# Mutating a nanobody against a Streptomyces FxLYD domain-containing protein

Target, an FxLYD domain-containing protein from Streptomyces: MPWKIARTPFTSISTPANTAEAGRRFDDVKSGVDARDDVRLGTPATASDGRTTVEVTATNSADSAKSFTVEVDFTDRDGKLLDAVVLTVSDVPAGGTGKGTARSTHDLSGDVRAKVPRAVRH

Starting nanobody, numbered sequentially along the chain: QVQLVESGGGLVQAGDSLRLSCAASGRPFSKFAMGWFRQALGKEREFVAVINGIDGSTYYTDSVKGRFTISRDNAKNTVYLQMNSLKPEDTAVYYCARPVNIIEQPVPLPGDFDYWGQGTQVTVSS

This is the structural model for those sequences.
């Protein structure tokens, strides 16, 4: 287990993404609903191992439990892509919220920002 | 799809006031941060003001503090920039902008914003 697991309805493990891998992850959930408006980002922080993390909060407005597949892009202050990862926030209760942590695949430096260009509720 | 349309620009004299409006279409944006940026001829686009969608807090660049006020009307999906005591240095194209995501702690950097309007010209003559 690469991380200590919090008591949450979802996995916090980030998977490295490139265009092809991110495309495959999202192809698996292509019948889902665009969820970018239902995802909130915290402030990126540097973890003790030098990686950048950001908290991802998903809000489930559906009337049944849903999972969220989320791409997180880490960028510099001008919006240039530095890294990208995909995570799944699983089994978010109806009307509730779920959290996950996106973690960069390598050390990033400078003022690191984050955005979610793709998110799907399924 | 998000579309942002600015209006309210024009030619005014120093000391005048203008109110800019930015109407959003497509989705409610009550939770999203909204920002105003400006670009003077030959210069880079610079931050003017931002309003946080979560708590309504506002931030301004130093040169406009006390003169400009950002506000929003969520029922109309519209954000405003009230510009008082205009100076020739305020001459620019003004853009409204929105991030792709809800951001808990907005930082007034151009890279934090993804959707941009076409801009509205403000010209302040001396």
């Amino acid at each position: 287990m690469p991380w200590k697991i919090a008591r949450t309805p979802f996995t916090s493990i980030s998977t490295p993404a490139n265009t092809a891998e991110a495309g495959r992850r999202f192809d698996d959930v292509k019948s889902g609903v665009d969820a970018r408006d239902d995802v909130r980002l915290g402030t990126p922080a540097t973890a003790s191992d030098g990686r950048t993390t950001v908290e991802v909060t998903a809000t489930n407005s559906a009337d049944s439990a849903k999972s969220f597949t989320v791409e997180v892009d880490f960028t510099d202050r001008d919006g240039k892509l530095l890294d990208a990862v995909v995570l799944t926030v699983s089994d978010v209760p109806a009307g509730g919220t779920g959290k996950g942590t996106a973690r960069s695949t390598h050390d990033l430096s400078g003022d690191v920002r984050a955005k979610v260009p793709r998110a799907v509720r399924h | 799809q998000v579309q942002l349309v600015e209006s309210g620009g024009g030619l005014v004299q120093a000391g005048d006031s203008l109110r800019l409006s930015c109407a959003a279409s497509g989705r409610p944006f009550s939770k999203f941060a909204m920002g105003w940026f400006r670009q003077a001829l030959g210069k880079e686009r610079e931050f003017v003001a931002v309003i946080n969608g979560i708590d309504g807090s506002t931030y301004y660049t130093d040169s406009v503090k006390g003169r400009f006020t950002i506000s929003r009307d969520n029922a109309k999906n519209t954000v405003y920039l009230q510009m008082n005591s205009l100076k020739p240095e305020d001459t620019a194209v003004y853009y409204c902008a929105r991030p792709v995501n809800i951001i808990e702690q907005p930082v007034p950097l151009p890279g934090d914003f993804d959707y941009w309007g076409q801009g509205t010209q403000v010209t302040v003559s001396s």

All structures, and all verdicts on whether binding rose, fell or held, were computed rather than measured.

## 1. Ile102→Phe

The binder's Ile102, in CDR3, rested against target Arg40 and shared a backbone hydrogen bond with target Leu41. With phenylalanine there, the candidate was predicted to bind worse than the parent sequence. No reliable pose emerged, though a rigid ring may fit poorly beside Arg40.

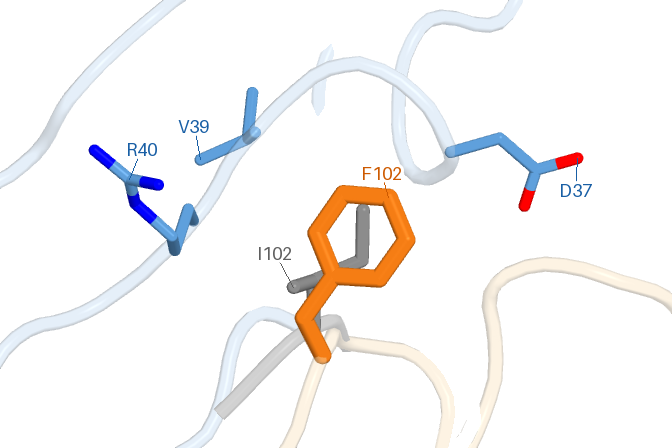
Ile102→Phe, with the old side chain gray, the new one orange, and target Asp37, Val39 and Arg40 blue. Here and below, any dashes link polar atoms that lie close in one sampled model; some don't hold up in repeat predictions, and the text doesn't count them.

## 2. Ile102→Met

Methionine replaced the same isoleucine beside target Arg40 and Leu41. Predicted binding was about the same, and the parent sequence stayed. Met102 kept both contacts and also reached target Asp38, suggesting that a flexible, nonpolar chain was acceptable here.

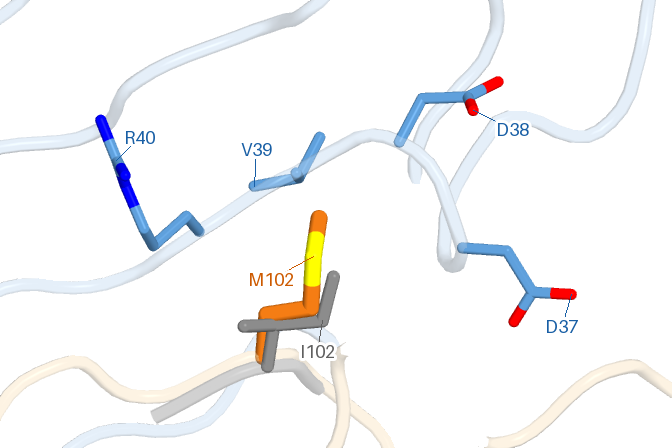
Ile102→Met near target Asp37, Asp38, Val39 and Arg40.

## 3. Arg98→Gly

Arg98, at the base of the binder's CDR3, formed a salt bridge with target Asp37. The glycine candidate was inferior by the score and could not be placed with confidence. Losing the charge pair or loosening the loop could have been responsible.

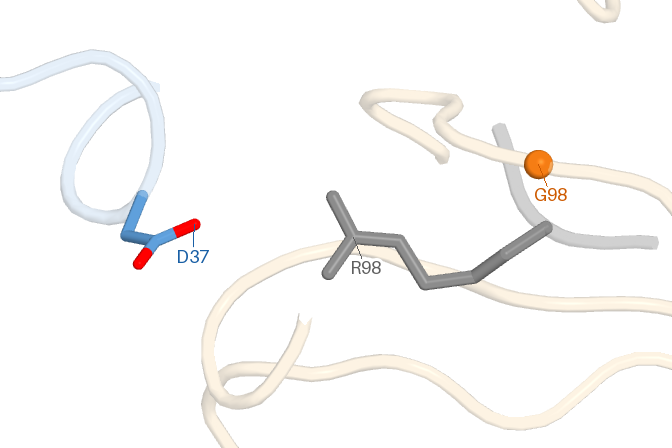
Arg98→Gly with target Asp37.

## 4. Val100→Ile, Asn101→Gly and Leu109→Tyr

In CDR3, Val100 grazed target Arg36, Asp37, Lys115 and Val116. Asn101 lay against target Leu41 and Val116, hydrogen-bonding to the latter's backbone, while Leu109 leaned on target Arg77 and Arg113. Together the mutations were predicted to stabilize the complex, and this candidate became the parent sequence.

Ile100 packed against target Arg36, the Gly101 backbone bonded to target Asp37, and Tyr109 kept leucine's contacts while adding a hydrogen bond to target Asp111. Elsewhere, binder Arg27 paired with target Asp38, and binder Ile102 gained a backbone bond to target Val39. The added polar contacts may have helped, but no single mutation could be credited.

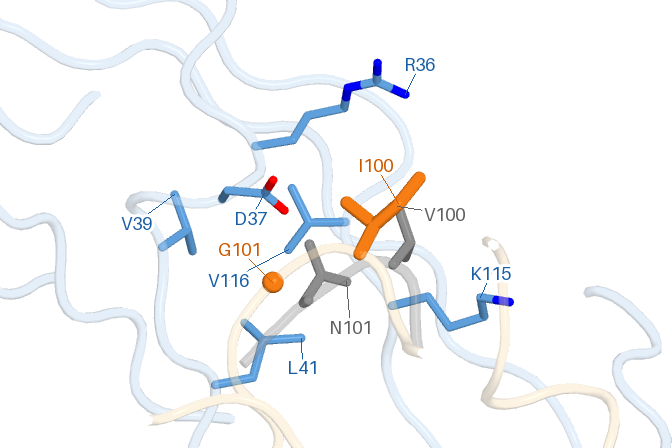
Asn101→Gly and Val100→Ile amid target Arg36, Asp37, Leu41 and Val116.

## 5. Ile100→Glu and Gly101→Asn

Binder Ile100 touched target Arg36, and the backbone of binder Gly101 bonded to target Asp37. With glutamate introduced and asparagine restored, the candidate was predicted to bind far better, and both mutations were carried forward.

Glu100 formed a salt bridge with target Arg36, and Asn101 recovered its contacts with target Leu41 and Val116. Binder Pro28 settled against target Asp37, while the Arg98 salt bridge and the recent gains at binder Arg27 and Ile102 disappeared. Charge pairing and the restored asparagine contacts together probably outweighed those losses.

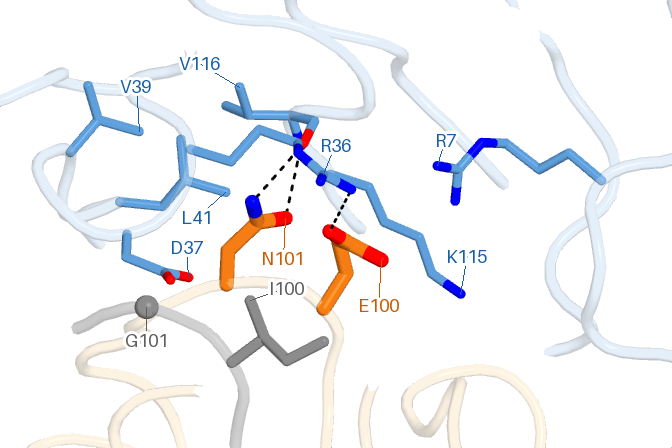
Gly101→Asn and Ile100→Glu amid target Arg36, Asp37, Leu41 and Val116.

## 6. Arg27→Trp and Phe113→Tyr

Arg27 in CDR1 made a salt bridge with target Asp37, close to the like charge of target Arg36, and Phe113 in CDR3 brushed target Lys115. This pair of mutations was predicted to destabilize the complex. Trp27 hardly reached Asp37, and Tyr113 made no lasting target contact. The salt bridge may have been worth more than relief from repulsion, though neither mutation was tested alone.

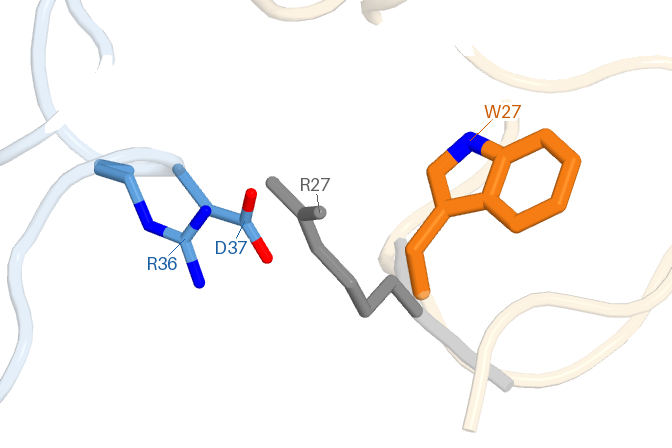
Arg27→Trp beside target Arg36 and Asp37.

## 7. Ile102→Tyr, Pro108→Arg and Tyr109→Asp

Within CDR3, Ile102 contacted target Arg40 and Leu41, Pro108 skimmed target Arg113, and Tyr109 lay against target Arg77 and Arg113. By the score, the candidate was far inferior.

Tyr102 kept isoleucine's contacts, Arg108 found no steady partner, and Asp109 formed salt bridges with target Arg77 and Arg113. These contacts did not explain the drop, which might reflect bulk at position 102 or the loss of a loop-stiffening proline.

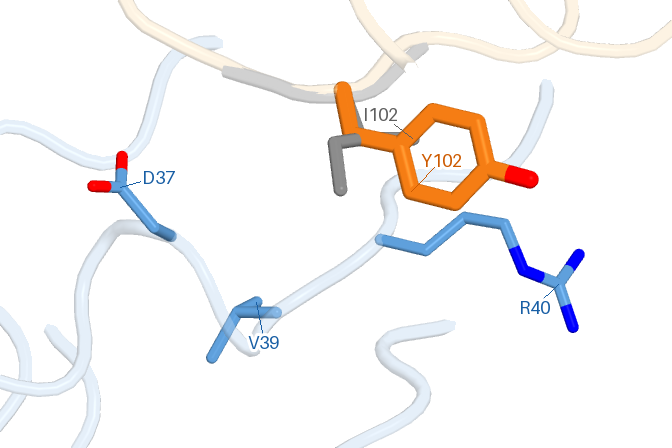
Ile102→Tyr near target Asp37, Val39 and Arg40.

## 8. Phe113→His

The binder's Phe113 made only glancing contact with target Lys115. Histidine was superior by the score and entered the parent sequence. It touched Lys115 just as lightly, but binder Gln105 now packed against target Arg113, which also hydrogen-bonded to the backbone of binder Pro106. The benefit was probably indirect, through the way CDR3 settled.

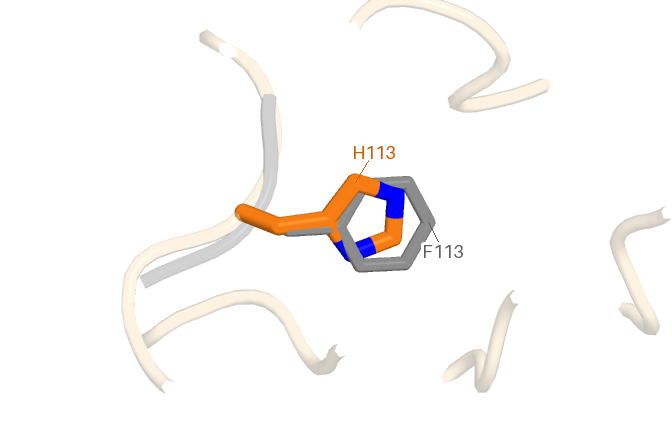
Phe113→His, with no target residue near enough to draw.

## 9. Asp112→Arg

Asp112 in CDR3 held a salt bridge with target Arg113. Reversing its charge was predicted to destabilize the complex greatly, and no dependable pose resulted. Arginine probably turned attraction into repulsion at this basic patch.

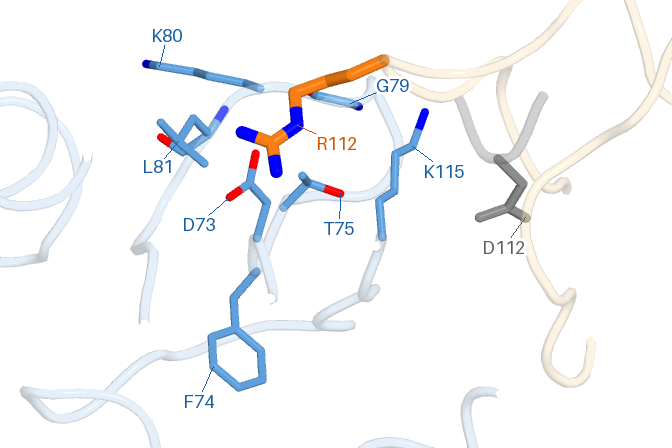
Asp112→Arg laid onto the parent's pose, near target Asp73, Thr75, Lys80 and Lys115.

## 10. Ile54→Val

Ile54 in CDR2 rested on target Arg40. Shortening it to valine left predicted binding essentially unchanged, and the parent sequence was kept. Val54 scarcely reached Arg40, and binder Asn101 lost its packing with target Leu41, so neither contact seemed decisive.

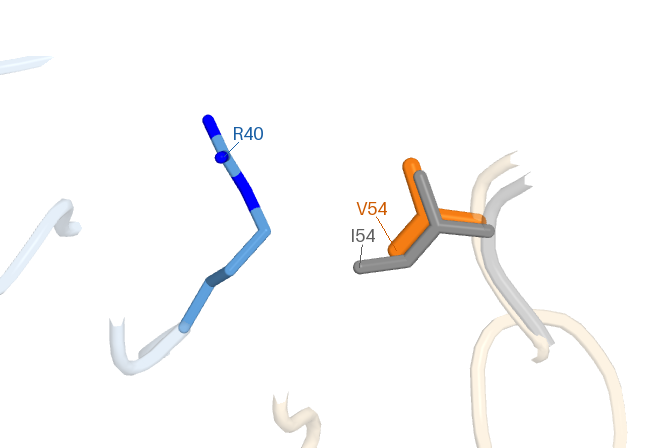
Ile54→Val beside target Arg40.

## 11. Asp114→Tyr

Near the end of CDR3, Asp114 formed a salt bridge with target Lys115. The tyrosine candidate was predicted to bind far worse. Tyr114 had no stable target contact, and the pose shifted, bringing binder Glu104 near the like charge of target Glu55. The acid had likely helped hold the loop in register.

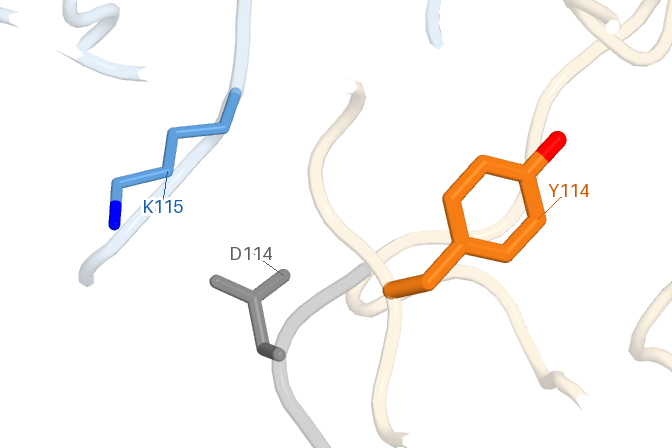
Asp114→Tyr with target Lys115.

## 12. Arg27→Lys, Glu104→Asp and Asp112→Gln

Binder Arg27, Glu104 and Asp112 made salt bridges with target Asp37, Arg40 and Arg113, respectively. Glu104, in CDR3, also shared a backbone bond with target Leu41. The combination was much inferior by the score and gave no trustworthy pose. Shortening one acid and neutralizing another may have disrupted their pairings, but individual effects could not be separated.

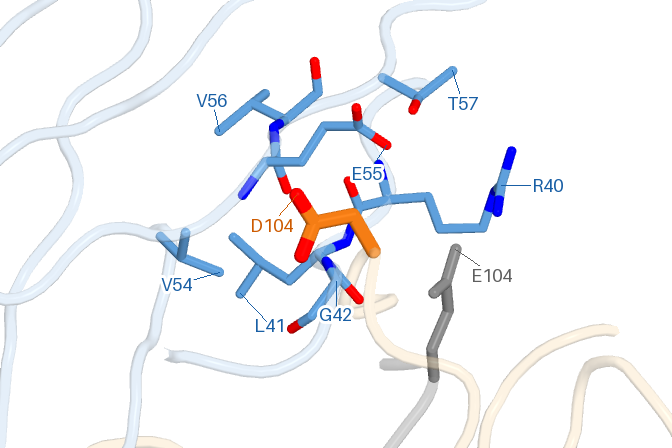
Glu104→Asp laid onto the parent's pose, near target Arg40, Leu41, Gly42 and Glu55.

## 13. Glu104→Tyr

Besides its salt bridge and backbone bond, binder Glu104 packed against target Arg40 and Gly42. With tyrosine alone substituted, the nanobody was predicted to bind much worse, and its placement was uncertain. A bulky, neutral ring presumably could not replace an acid facing Arg40.

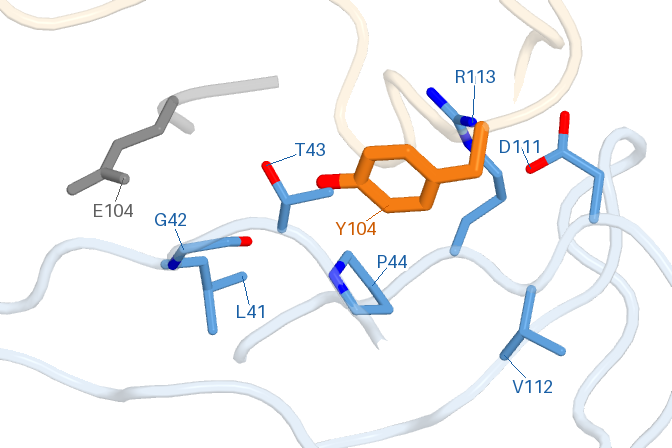
Glu104→Tyr laid onto the parent's pose, near target Leu41, Gly42, Thr43 and Arg113.

## 14. Ile103→Leu

Ile103 in CDR3 lightly touched target Leu41 and Ala114. Its isomer leucine was predicted to destabilize the complex severely. Leu103 packed against Leu41, but the pose moved, and binder Pro28 and Gln105 lost their packing on the target. Isoleucine's branch next to the backbone may have supported the loop's shape.

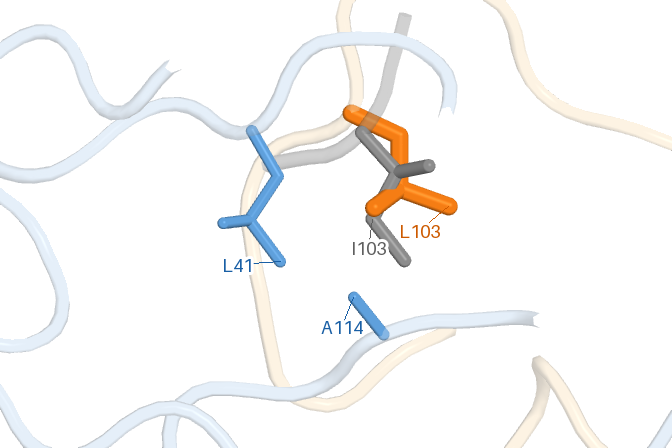
Ile103→Leu beside target Leu41 and Ala114.

## 15. Glu100→Tyr, Asn101→Tyr and Ile102→Glu

In the binder, Glu100 paired with target Arg36, Asn101 contacted target Leu41 and Val116, and Ile102 lay along target Arg40 and Leu41. The score rated this candidate far inferior, and no convincing pose was found. Losing a salt bridge while adding two large rings plausibly disrupted this stretch, although no one mutation could be blamed.

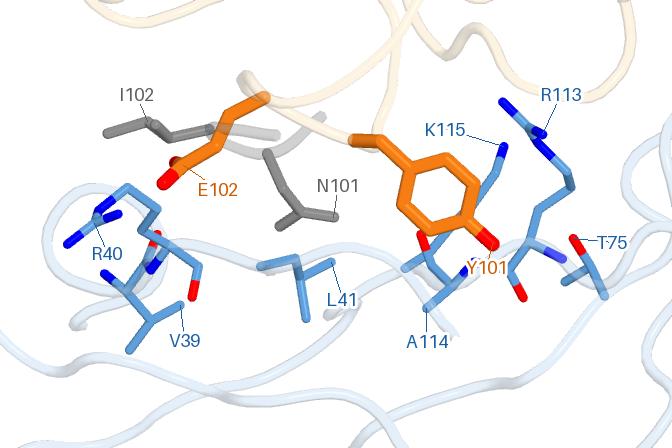
Asn101→Tyr and Ile102→Glu laid onto the parent's pose, near target Arg40, Leu41 and Lys115.

## 16. Val107→Asp

Val107 in CDR3 only just reached target Arg113. With aspartate, the candidate was predicted to bind far worse. Asp107 did form a salt bridge with Arg113, but binder Gln105 and Pro106 lost their hold on that arginine, and Gln105 also left target Thr43. The new pair apparently displaced a more useful network.

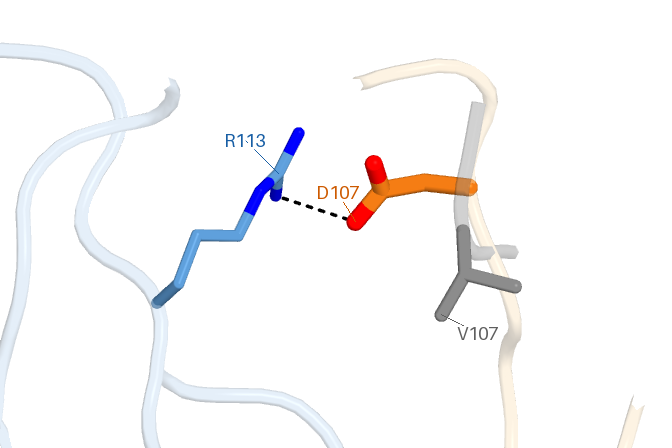
Val107→Asp beside target Arg113.

## 17. Pro106→Val, Gly111→Val and Asp112→Tyr

Binder Pro106 and Asp112 held target Arg113 through a backbone hydrogen bond and a salt bridge, respectively, while the backbone of binder Gly111 bonded to target Arg77 and Lys115. These mutations were predicted to destabilize the complex markedly.

Val106 lost steady contact, Val111 rested on target Arg77 and Asp78, and Tyr112 lay against target Arg113. Taken together, the new packing seemed a poor substitute for the polar bonds.

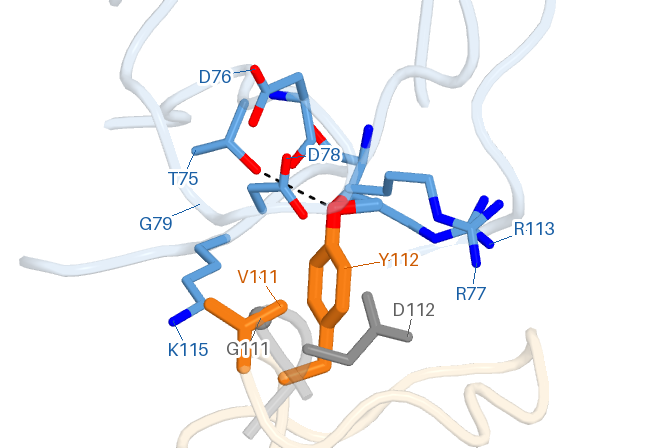
Gly111→Val and Asp112→Tyr near target Arg77, Asp78, Arg113 and Lys115.

## 18. Ile102→Tyr

Binder Ile102 still lay against target Arg40 and bonded to the backbone of target Leu41. Tyrosine, this time on its own, was far inferior by the score and yielded no reliable pose. Alongside the phenylalanine and methionine results, this suggested that the position disfavored aromatic rings.

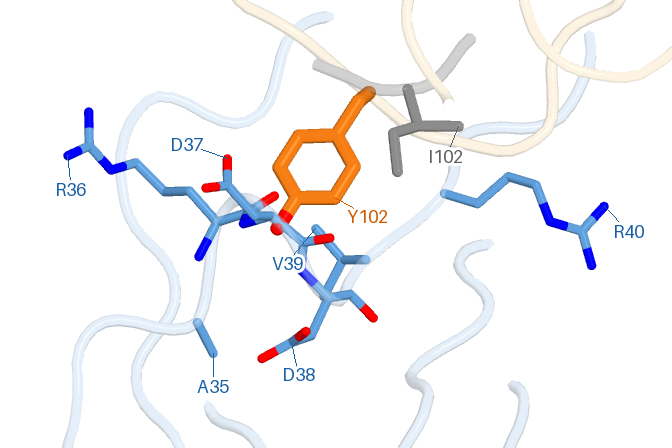
Ile102→Tyr laid onto the parent's pose, near target Asp37, Asp38, Val39 and Arg40.

## The resulting design and what the predictions favored

The best design was candidate 8, which carried Val100→Glu, Leu109→Tyr and Phe113→His. It was predicted to bind far better than the starting nanobody, with a confidently modelled interface.

Final sequence: QVQLVESGGGLVQAGDSLRLSCAASGRPFSKFAMGWFRQALGKEREFVAVINGIDGSTYYTDSVKGRFTISRDNAKNTVYLQMNSLKPEDTAVYYCARPENIIEQPVPYPGDHDYWGQGTQVTVSS

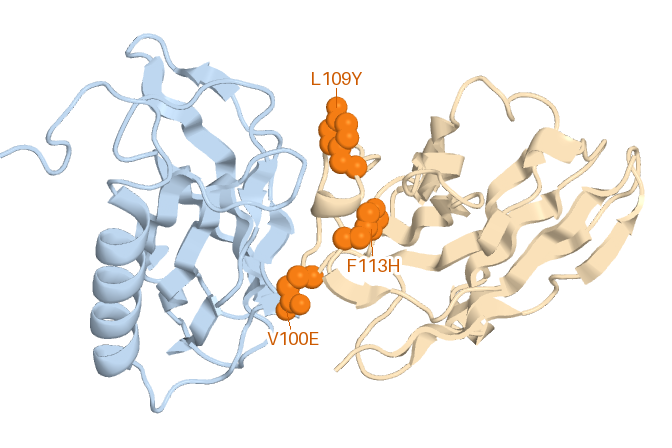
The final complex, with the target pale blue, the binder pale orange and side chains that differ from the start as orange spheres.

The predictions favored an acidic CDR3 against this largely basic site. Binder Glu100, Glu104, Asp112 and Asp114 paired with target Arg36, Arg40, Arg113 and Lys115, respectively, while binder Arg27 met target Asp37.

They also favored backbone bonds from binder positions 102 and 104 to the target strand at Leu41, with asparagine at 101, isoleucine or methionine at 102, and isoleucine at 103. Further along the binder, Tyr109 combined packing with hydrogen bonds, Pro106 and Gly111 offered their backbones, and His113 appeared to help indirectly.

The changes to avoid, by these predictions, were aromatic rings at binder position 102, removal of the paired acids, glycine at 98, and mutations such as Ile103→Leu or Val107→Asp, which gained a local contact at the expense of the surrounding network.